# Mutating a minibinder against a bacterial nucleotidyltransferase family protein

The target is a bacterial nucleotidyltransferase family protein: MNLVTAVQALVDAGVDFVIIGGWSAILHGSSFNTNDLDLCFSRRTENLRRLARALAAFHPRLRDLPEDVPFVWDEVTLRNGTIFTLSTDCGAIDLLAEVSGLGGFEEVKASSILVRAFDRDVWTLDLPNLIRAKRAAGREKDLRVLPELEGLLEAEQEE

The starting binder is: MKFKLSKPPSELSIREQAKEFIKFLEELVEKEYGDILEKLPEEERKKYREYMAKDLEKKIKDIGDKYLGNLGRILANNFIRYLKSQ

Backbone model:
Amino acid sequence: MNLVTAVQALVDAGVDFVIIGGWSAILHGSSFNTNDLDLCFSRRTENLRRLARALAAFHPRLRDLPEDVPFVWDEVTLRNGTIFTLSTDCGAIDLLAEVSGLGGFEEVKASSILVRAFDRDVWTLDLPNLIRAKRAAGREKDLRVLPELEGLLEAEQEE
Amino acid sequence: MKFKLSKPPSELSIREQAKEFIKFLEELVEKEYGDILEKLPEEERKKYREYMAKDLEKKIKDIGDKYLGNLGRILANNFIRYLKSQ
């Protein structure tokens, strides 16, 4: 299975989420490669239930949880954290309730656009706010992609 | 009983921090309830573990949040649910 399958499952389950990070860059035309899917999600109770159910079939586990400690995947687990770095049958999925430089889900959603990708309509950050989020995160890998994203933004504005 | 990492957080991986916190929680349960559990018949231990989990829940969650933040909240909740499932 692959991460496109996970995105399709989330959309089909009616989960409120926004594609962020490296996959958002790819959606804007970046040649950036990433093995991780980063998502911002709504913490509303019904959304947590939908999110938990949608990913359950992919056997999510926290990558950093010791193997001898059982892991419970459900809405209650999601309510007790704001960042989940998951290993799944579809690959690595990182769930964030908040995005540095942007805020919580409502702010992230307001800074996003709807695009057609993966045979679905998906929300992703608009390019200016993707750049803002990468700059605010400030990690080496985030800063490395900024020149390309800034060039893509400049090209969009010339159209 | 207080939780303290063996090294500064910058010198421990996320996995190492999780292991130390879980070890601390196991020691806390043993210290607070170990003698009582040894004295109970096998058939009564499951019910008592549910009581232990309820009794410790707030303390464990508060310690997790205070010392490890997001990781601590997730680990604490997971540990409490594990105790209840015994």
């Amino acid at each position: 299975m692959n991460l496109v399958t996970a995105v399709q499952a989330l959309v089909d389950a009616g989960v409120d989420f926004v594609i962020i990070g490296g996959w958002s860059a790819i959606l804007h035309g970046s040649s950036f490669n990433t093995n991780d899917l980063d998502l911002c999600f709504s913490r509303r109770t019904e959304n947590l239930r939908r999110l938990a159910r949608a990913l359950a079939a992919f056997h999510p586990r926290l990558r950093d949880l010791p193997e001898d400690v059982p892991f419970v995947w459900d809405e209650v687990t999601l309510r007790n954290g704001t960042i989940f770095t998951l290993s799944t049958d579809c690959g690595a999925i990182d769930l964030l309730a908040e995005v540095s430089g942007l805020g919580g889900f409502e702010e992230v959603k307001a800074s996003s656009i709807l695009v057609r990708a993966f045979d679905r309509d998906v929300w992703t950050l608009d390019l200016p706010n993707l750049i803002r989020a990468k700059r605010a995160a400030g990690r080496e890998k985030d800063l490395r992609v900024l020149p390309e994203l800034e060039g893509l933004l400049e090209a969009e504005q010339e159209e | 009983m207080k939780f303290k990492l063996s090294k500064p957080p910058s010198e421990l991986s996320i996995r190492e921090q999780a292991k130390e916190f879980i070890k601390f929680l196991e020691e806390l349960v043993e210290k607070e309830y170990g003698d009582i559990l040894e004295k109970l018949p096998e058939e009564e231990r499951k019910k008592y573990r549910e009581y232990m989990a309820k009794d410790l829940e707030k303390k464990i969650k508060d310690i997790g949040d205070k010392y490890l933040g997001n990781l601590g909240r997730i680990l604490a909740n997971n540990f409490i649910r594990y105790l209840k499932s015994q």

All structures and binding outcomes here are computer predictions, with no assay behind them.

## Trial 1

Mutating the binder's lysine 61 to leucine and asparagine 70 to tyrosine makes the modelled interaction much weaker. Asn70, on helix 3, hydrogen bonds to the backbone of the target's Thr82 and Ile83, while Lys61, on helix 2, only grazes the target's Asn80. The variant has no reliable pose, but a bulky ring plausibly cannot replace a short amide so close to the backbone.

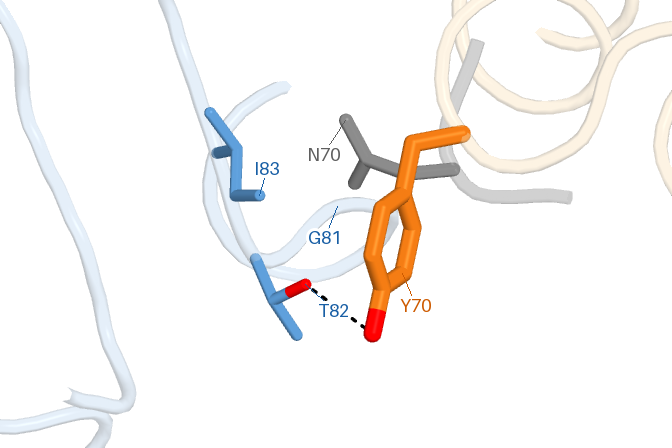
Asparagine 70 to tyrosine beside target Gly81, Thr82 and Ile83, with the old side chain gray, the new one orange and the target blue. Only one of the repeated predictions is pictured each time, with dashes for its possible hydrogen bonds; only those that persist from model to model count as bonds in the text.

## Trial 2

Arginine 73 to leucine plus asparagine 77 to glutamine weakens the modelled interaction. In the parent sequence, Asn77 hydrogen bonds to the target's Asn80, which Arg73 only brushes. A longer amide may overshoot that partner, though the variant cannot be placed confidently enough to tell.

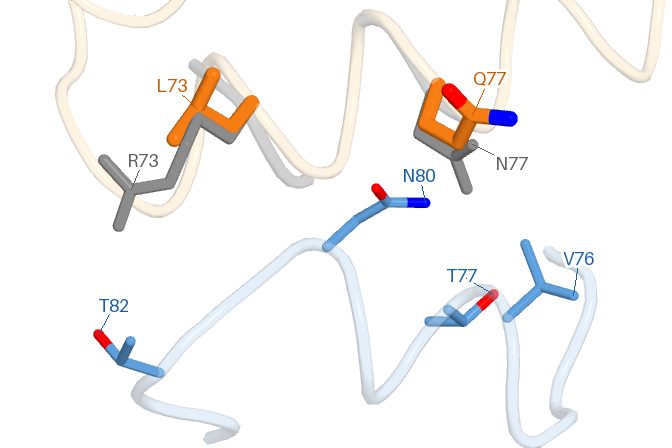
Arginine 73 to leucine and asparagine 77 to glutamine, near target Asn80 and Thr82.

## Trial 3

With arginine 73 to threonine and asparagine 78 to glutamine, the modelled interaction is essentially unchanged. Gln78 keeps the hydrogen bond to the target's Val72 backbone, adds one to Pro70 and rests against Phe71, while Thr73 stays peripheral. Losses elsewhere, including Asn77's bond to the target's Asn80, may offset this. The starting design remains the parent sequence.

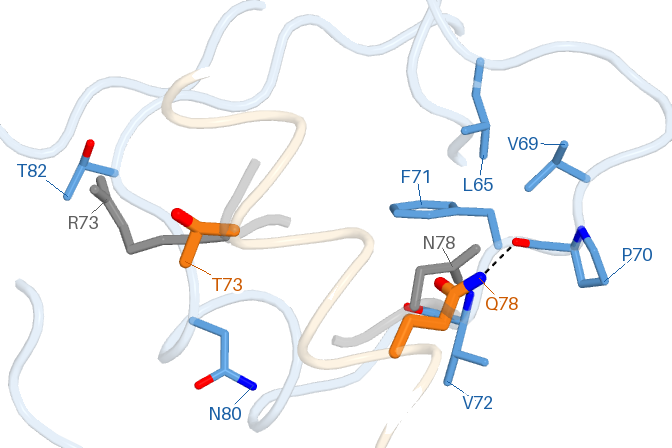
Arginine 73 to threonine and asparagine 78 to glutamine, with target Pro70, Phe71, Val72 and Asn80.

## Trial 4

Isoleucine 14 to asparagine and lysine 61 to phenylalanine together strengthen the modelled interaction. Asn14, on helix 1, still lies against the target's Asp64, and a polar group probably suits that acid better. Phe61 presses on the target's Asn80, which lysine hardly reached. Either could be responsible, and both enter the parent sequence.

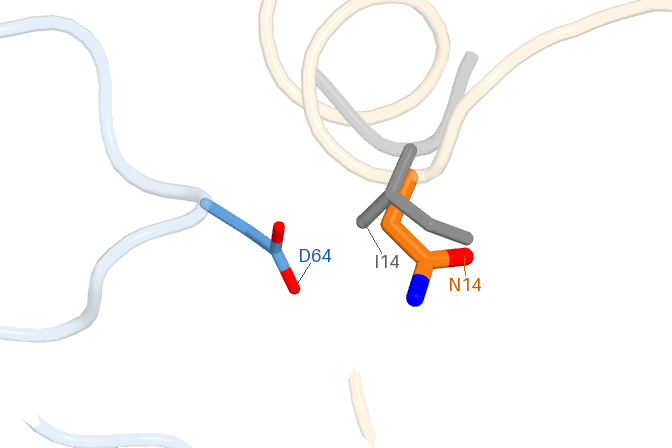
Isoleucine 14 to asparagine beside target Asp64.

## Trial 5

The modelled interaction gets weaker with asparagine 14 to tyrosine and arginine 15 to tyrosine. Tyr14 makes only glancing contact with the target's Asp64. Tyr15 lies along the target's Asp64 to Pro66 but loses arginine's hydrogen bonds to the Arg63 and Leu65 backbone, suggesting that packing is a poor substitute on this loop.

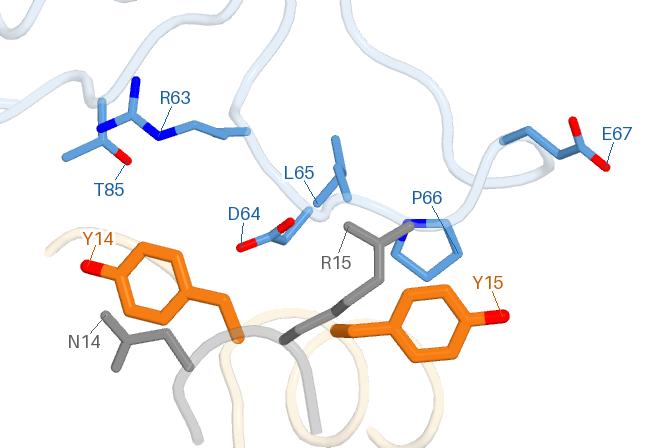
Asparagine 14 and arginine 15, each to tyrosine, along target Arg63 to Glu67.

## Trial 6

Asparagine 77 to aspartate with asparagine 78 to glutamine gives a stronger modelled interaction. Asp77, about the size of asparagine, preserves the hydrogen bond to the target's Asn80. Gln78 still bonds to the target's Val72 backbone, and trades the Pro70 bond for one to Thr77. Gln78 brought no net gain in trial 3, so its benefit, if any, may depend on the surrounding residues. Both mutations are carried forward.

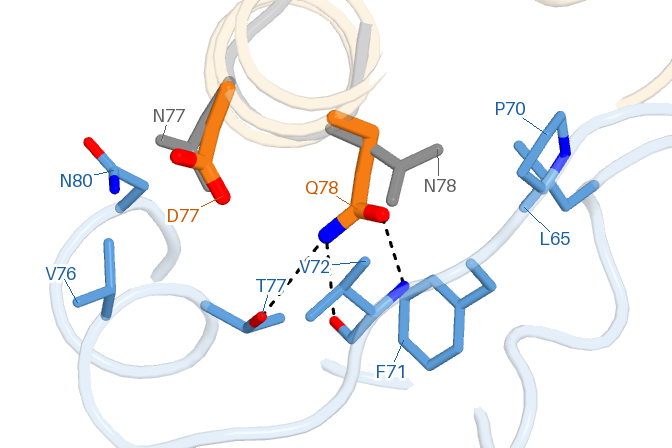
Asparagine 77 to aspartate and asparagine 78 to glutamine, with target Val72, Thr77 and Asn80.

## Trial 7

Phenylalanine 61 to tyrosine and asparagine 70 to glutamine leave the modelled interaction far weaker. Tyr61 largely slips off the target's Asn80, yet Gln70 retains the hydrogen bonds to the target's Thr82 and Ile83. The contacts don't explain so large a drop, though the longer side chain may fit less comfortably.

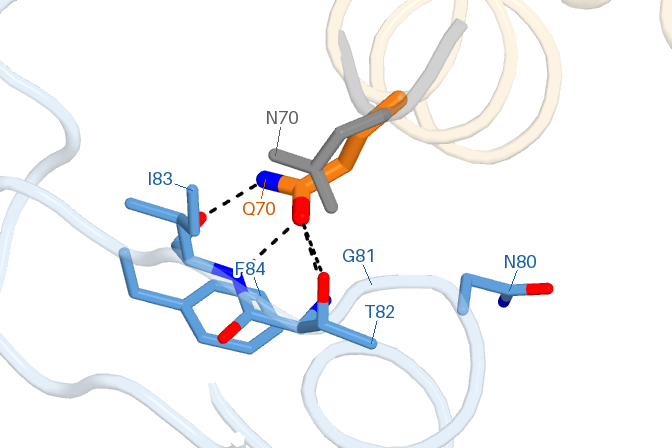
Asparagine 70 to glutamine beside target Gly81, Thr82 and Ile83.

## Trial 8

Arginine 15 to histidine plus arginine 81 to alanine sharply weakens the modelled interaction. In the parent sequence, Arg15 forms a salt bridge with the target's Glu67, and Arg81 forms one with Asp74 while lying across Val72 and Val76. No trustworthy pose emerges, plausibly because neither replacement has arginine's reach or dependable charge.

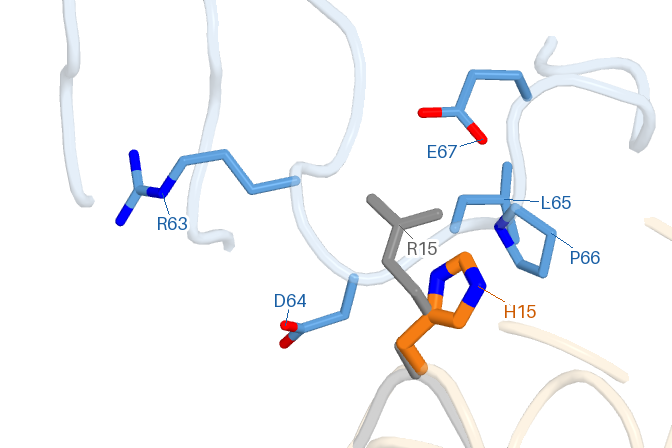
Arginine 15 to histidine, overlaid on the parent's pose near target Arg63 to Glu67.

## Trial 9

Combining alanine 18 to lysine, asparagine 70 to valine and isoleucine 74 to tyrosine makes the modelled interaction much weaker. The variant's placement is uncertain. Valine has no side-chain group to bond with the target's Thr82 and Ile83, and tyrosine may crowd the spot where Ile74 meets the target's Gly81 and Phe84. Lysine also adds bulk near the target's Asp64 and Pro66.

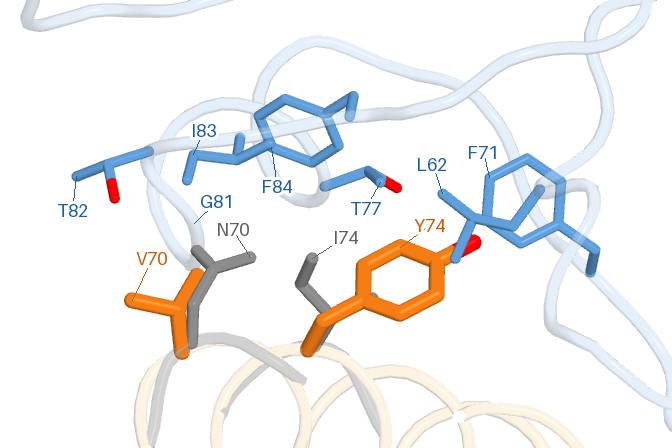
Asparagine 70 to valine and isoleucine 74 to tyrosine, overlaid on the parent's pose near target Gly81 to Phe84.

## Trial 10

The modelled interaction weakens greatly with arginine 15 to glycine and aspartate 77 to glutamate. Gly15 gives up the backbone bonds and the salt bridge to the target's Glu67, and may loosen helix 1. Glu77 touches the target's Val76 and Asn80 but loses the hydrogen bond, hinting again that this position needs a short side chain.

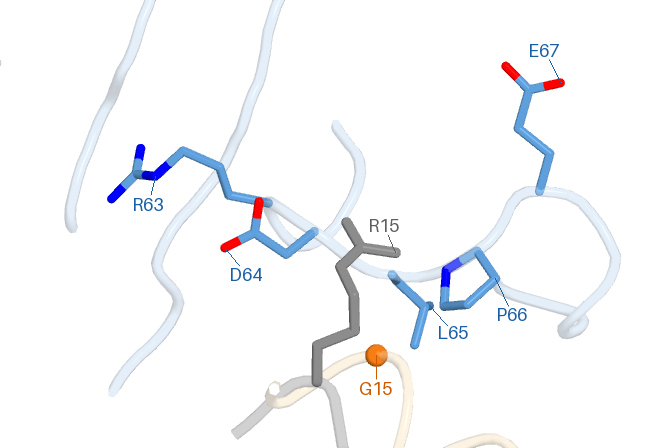
Arginine 15 to glycine beside target Arg63 to Glu67.

## Trial 11

Arginine 73 to glutamine and leucine 75 to phenylalanine produce a far weaker modelled interaction. Gln73 stays marginal, and Phe75 actually gains packing against the target's Leu65. However, Arg15 loses its salt bridge to the target's Glu67, so the larger ring may disturb the neighboring fit.

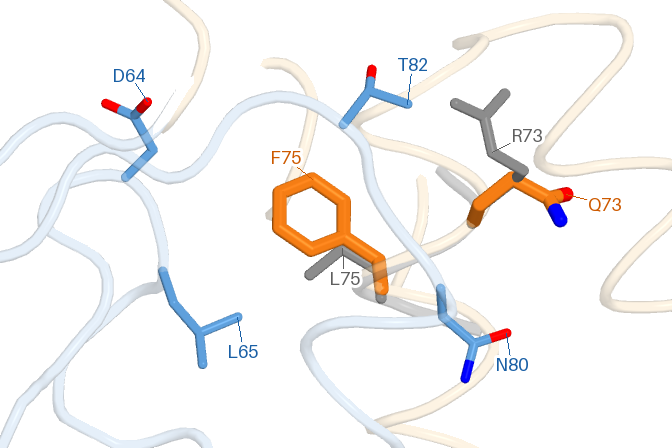
Arginine 73 to glutamine and leucine 75 to phenylalanine, near target Leu65 and Asn80.

## Trial 12

After arginine 15 to glutamine and isoleucine 74 to threonine, the modelled interaction is much weaker. Gln15 still bonds to the target's Arg63 backbone but cannot form a salt bridge with Glu67. The smaller, more polar Thr74 only skims the target's Gly81 and Phe84, so both sites lose something.

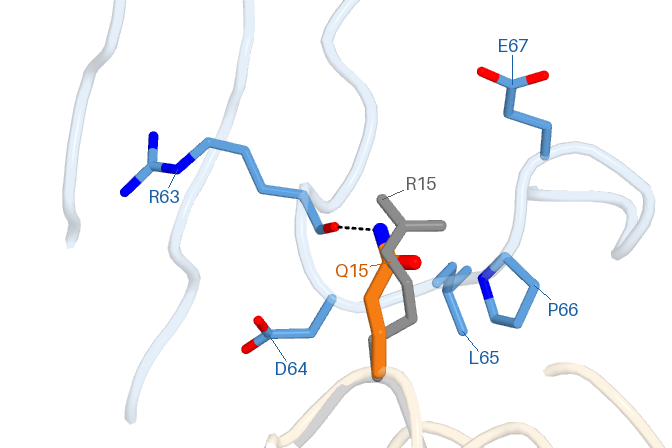
Arginine 15 to glutamine along target Arg63 to Glu67.

## Trial 13

Arginine 15 to alanine with isoleucine 74 to methionine substantially weakens the modelled interaction. Ala15 keeps only the packing against the target's Pro66. Met74 holds the target's Phe84 and swaps Gly81 for Leu62, so the lost arginine looks the likelier cause, though the two are not separated.

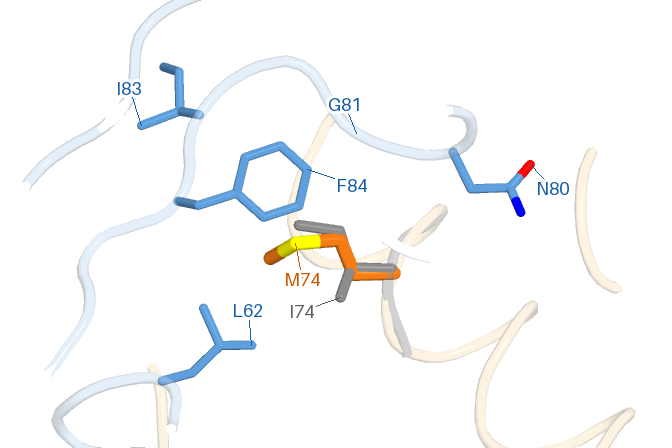
Isoleucine 74 to methionine among target Leu62, Gly81 and Phe84.

## Trial 14

Glutamine 78 to tyrosine and arginine 81 to isoleucine make the modelled interaction far weaker. The pose becomes unreliable. Tyrosine probably cannot reproduce Gln78's bonds to the target's Val72 and Thr77, and isoleucine, while suited to the nearby valines, offers the target's Asp74 no charge.

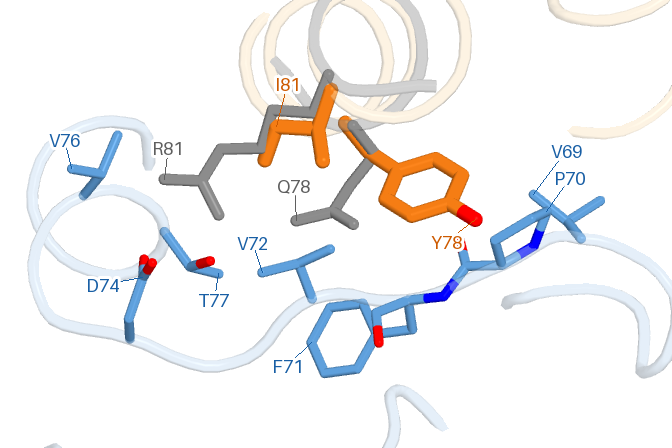
Glutamine 78 to tyrosine and arginine 81 to isoleucine, overlaid on the parent's pose near target Val72, Asp74 and Thr77.

## Trial 15

With glutamine 78 to glutamate and arginine 81 to tryptophan, the modelled interaction weakens severely. No dependable pose is found. Glutamate has glutamine's shape but cannot donate a hydrogen bond to a backbone carbonyl, and tryptophan removes the positive partner of the target's Asp74.

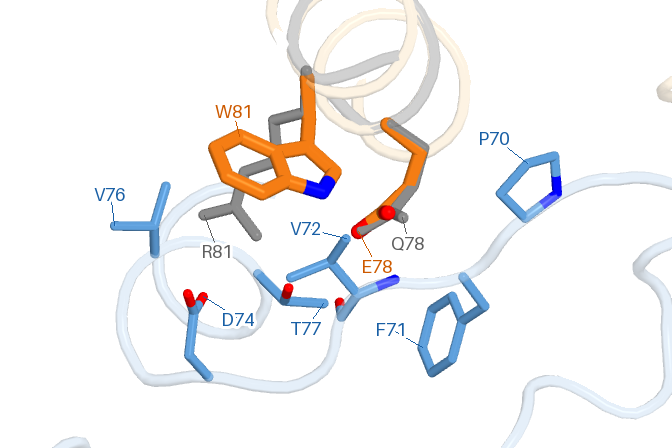
Glutamine 78 to glutamate and arginine 81 to tryptophan, overlaid on the parent's pose near target Val72, Asp74 and Thr77.

## Trial 16

Lysine 19 to isoleucine, glutamate 26 to lysine and asparagine 70 to aspartate make the modelled interaction stronger. Ile19 offers a nonpolar surface to the target's Pro66, where Ala18 and Ile22 now also pack. Lys26 forms a salt bridge with the target's Asp68, whereas glutamate made no steady contact. Asp70 keeps the bonds to the target's Thr82 and Ile83, suggesting that short and polar is what matters there. Some contacts go, including Arg81's bond to the target's Thr77. The mutations share the credit and all join the parent sequence.

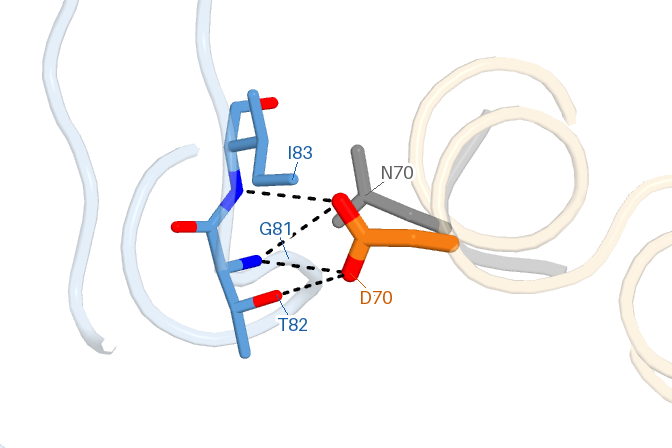
Asparagine 70 to aspartate beside target Gly81, Thr82 and Ile83.

## Trial 17

Arginine 15 to glutamate plus tyrosine 82 to tryptophan leaves a much weaker modelled interaction. Glu15 loses the salt bridge to the target's Glu67 and is probably repelled by this acidic loop. Trp82 keeps tyrosine's contact with the target's Pro70 but loses Val69.

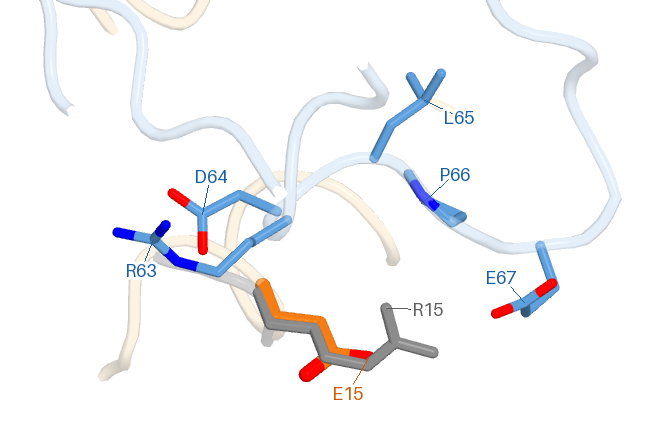
Arginine 15 to glutamate near target Asp64 and Glu67.

## Trial 18

The modelled interaction gets far weaker with aspartate 70 to phenylalanine, arginine 73 to tyrosine and glutamine 78 to glutamate. The binder cannot be placed with confidence. Phe70 cannot make aspartate's bonds to the target's Thr82 and Ile83, and Glu78 probably loses the bond to the target's Val72. Tyr73 adds bulk near the target's Asn80, with unknown effect.

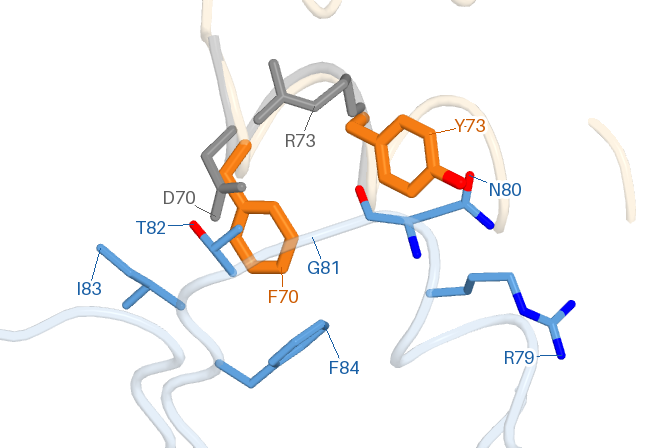
Aspartate 70 to phenylalanine and arginine 73 to tyrosine, overlaid on the parent's pose near target Asn80 to Phe84.

## What the predictions favor

The best design comes from trial 16 and also carries the mutations of trials 4 and 6. Its interface is confidently predicted, and its modelled interaction is far stronger than at the start.

Its sequence is: MKFKLSKPPSELSNREQAIEFIKFLKELVEKEYGDILEKLPEEERKKYREYMAKDLEKKIFDIGDKYLGDLGRILADQFIRYLKSQ

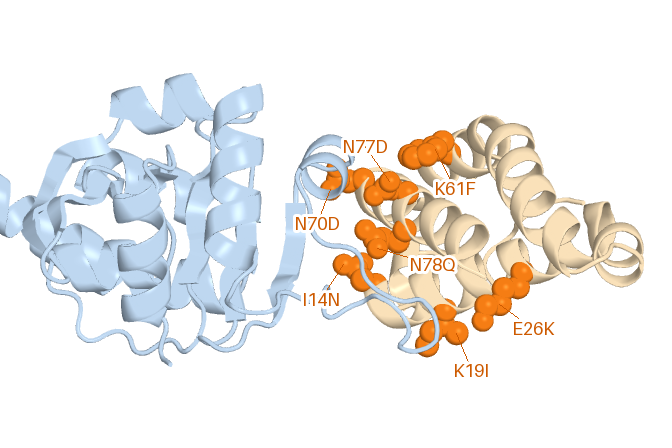
The final complex, with the target pale blue, the binder pale orange and side chains that differ from the start as orange spheres.

Every trial combines mutations, so preferences at single positions are inferences. Along the target's acidic loop, the predictions favor positive charge from helix 1: Arg15 for Glu67 and Lys26 for Asp68. Every variant lacking Arg15 has a weaker modelled interaction. The binder's polar Asn14 suits the target's Asp64, while its Ala18, Ile19, Ile22 and Tyr82 cover the target's nonpolar Pro66, Val69 and Pro70.

On helix 3, the predictions favor short hydrogen-bonding side chains, aspartate or asparagine, at position 70 for the target's Thr82 and Ile83 and at position 77 for its Asn80, where the binder's Phe61 also packs. Position 74 suits isoleucine against the target's Gly81 and Phe84, position 78 an amide for the Val72 backbone, and position 81 an arginine that spans the valines to reach Asp74.

They argue against replacing Arg15 or Arg81, putting longer or nonpolar side chains at 70, lengthening 77, placing an acid at 78, or adding aromatic bulk at 74, 75 or 78.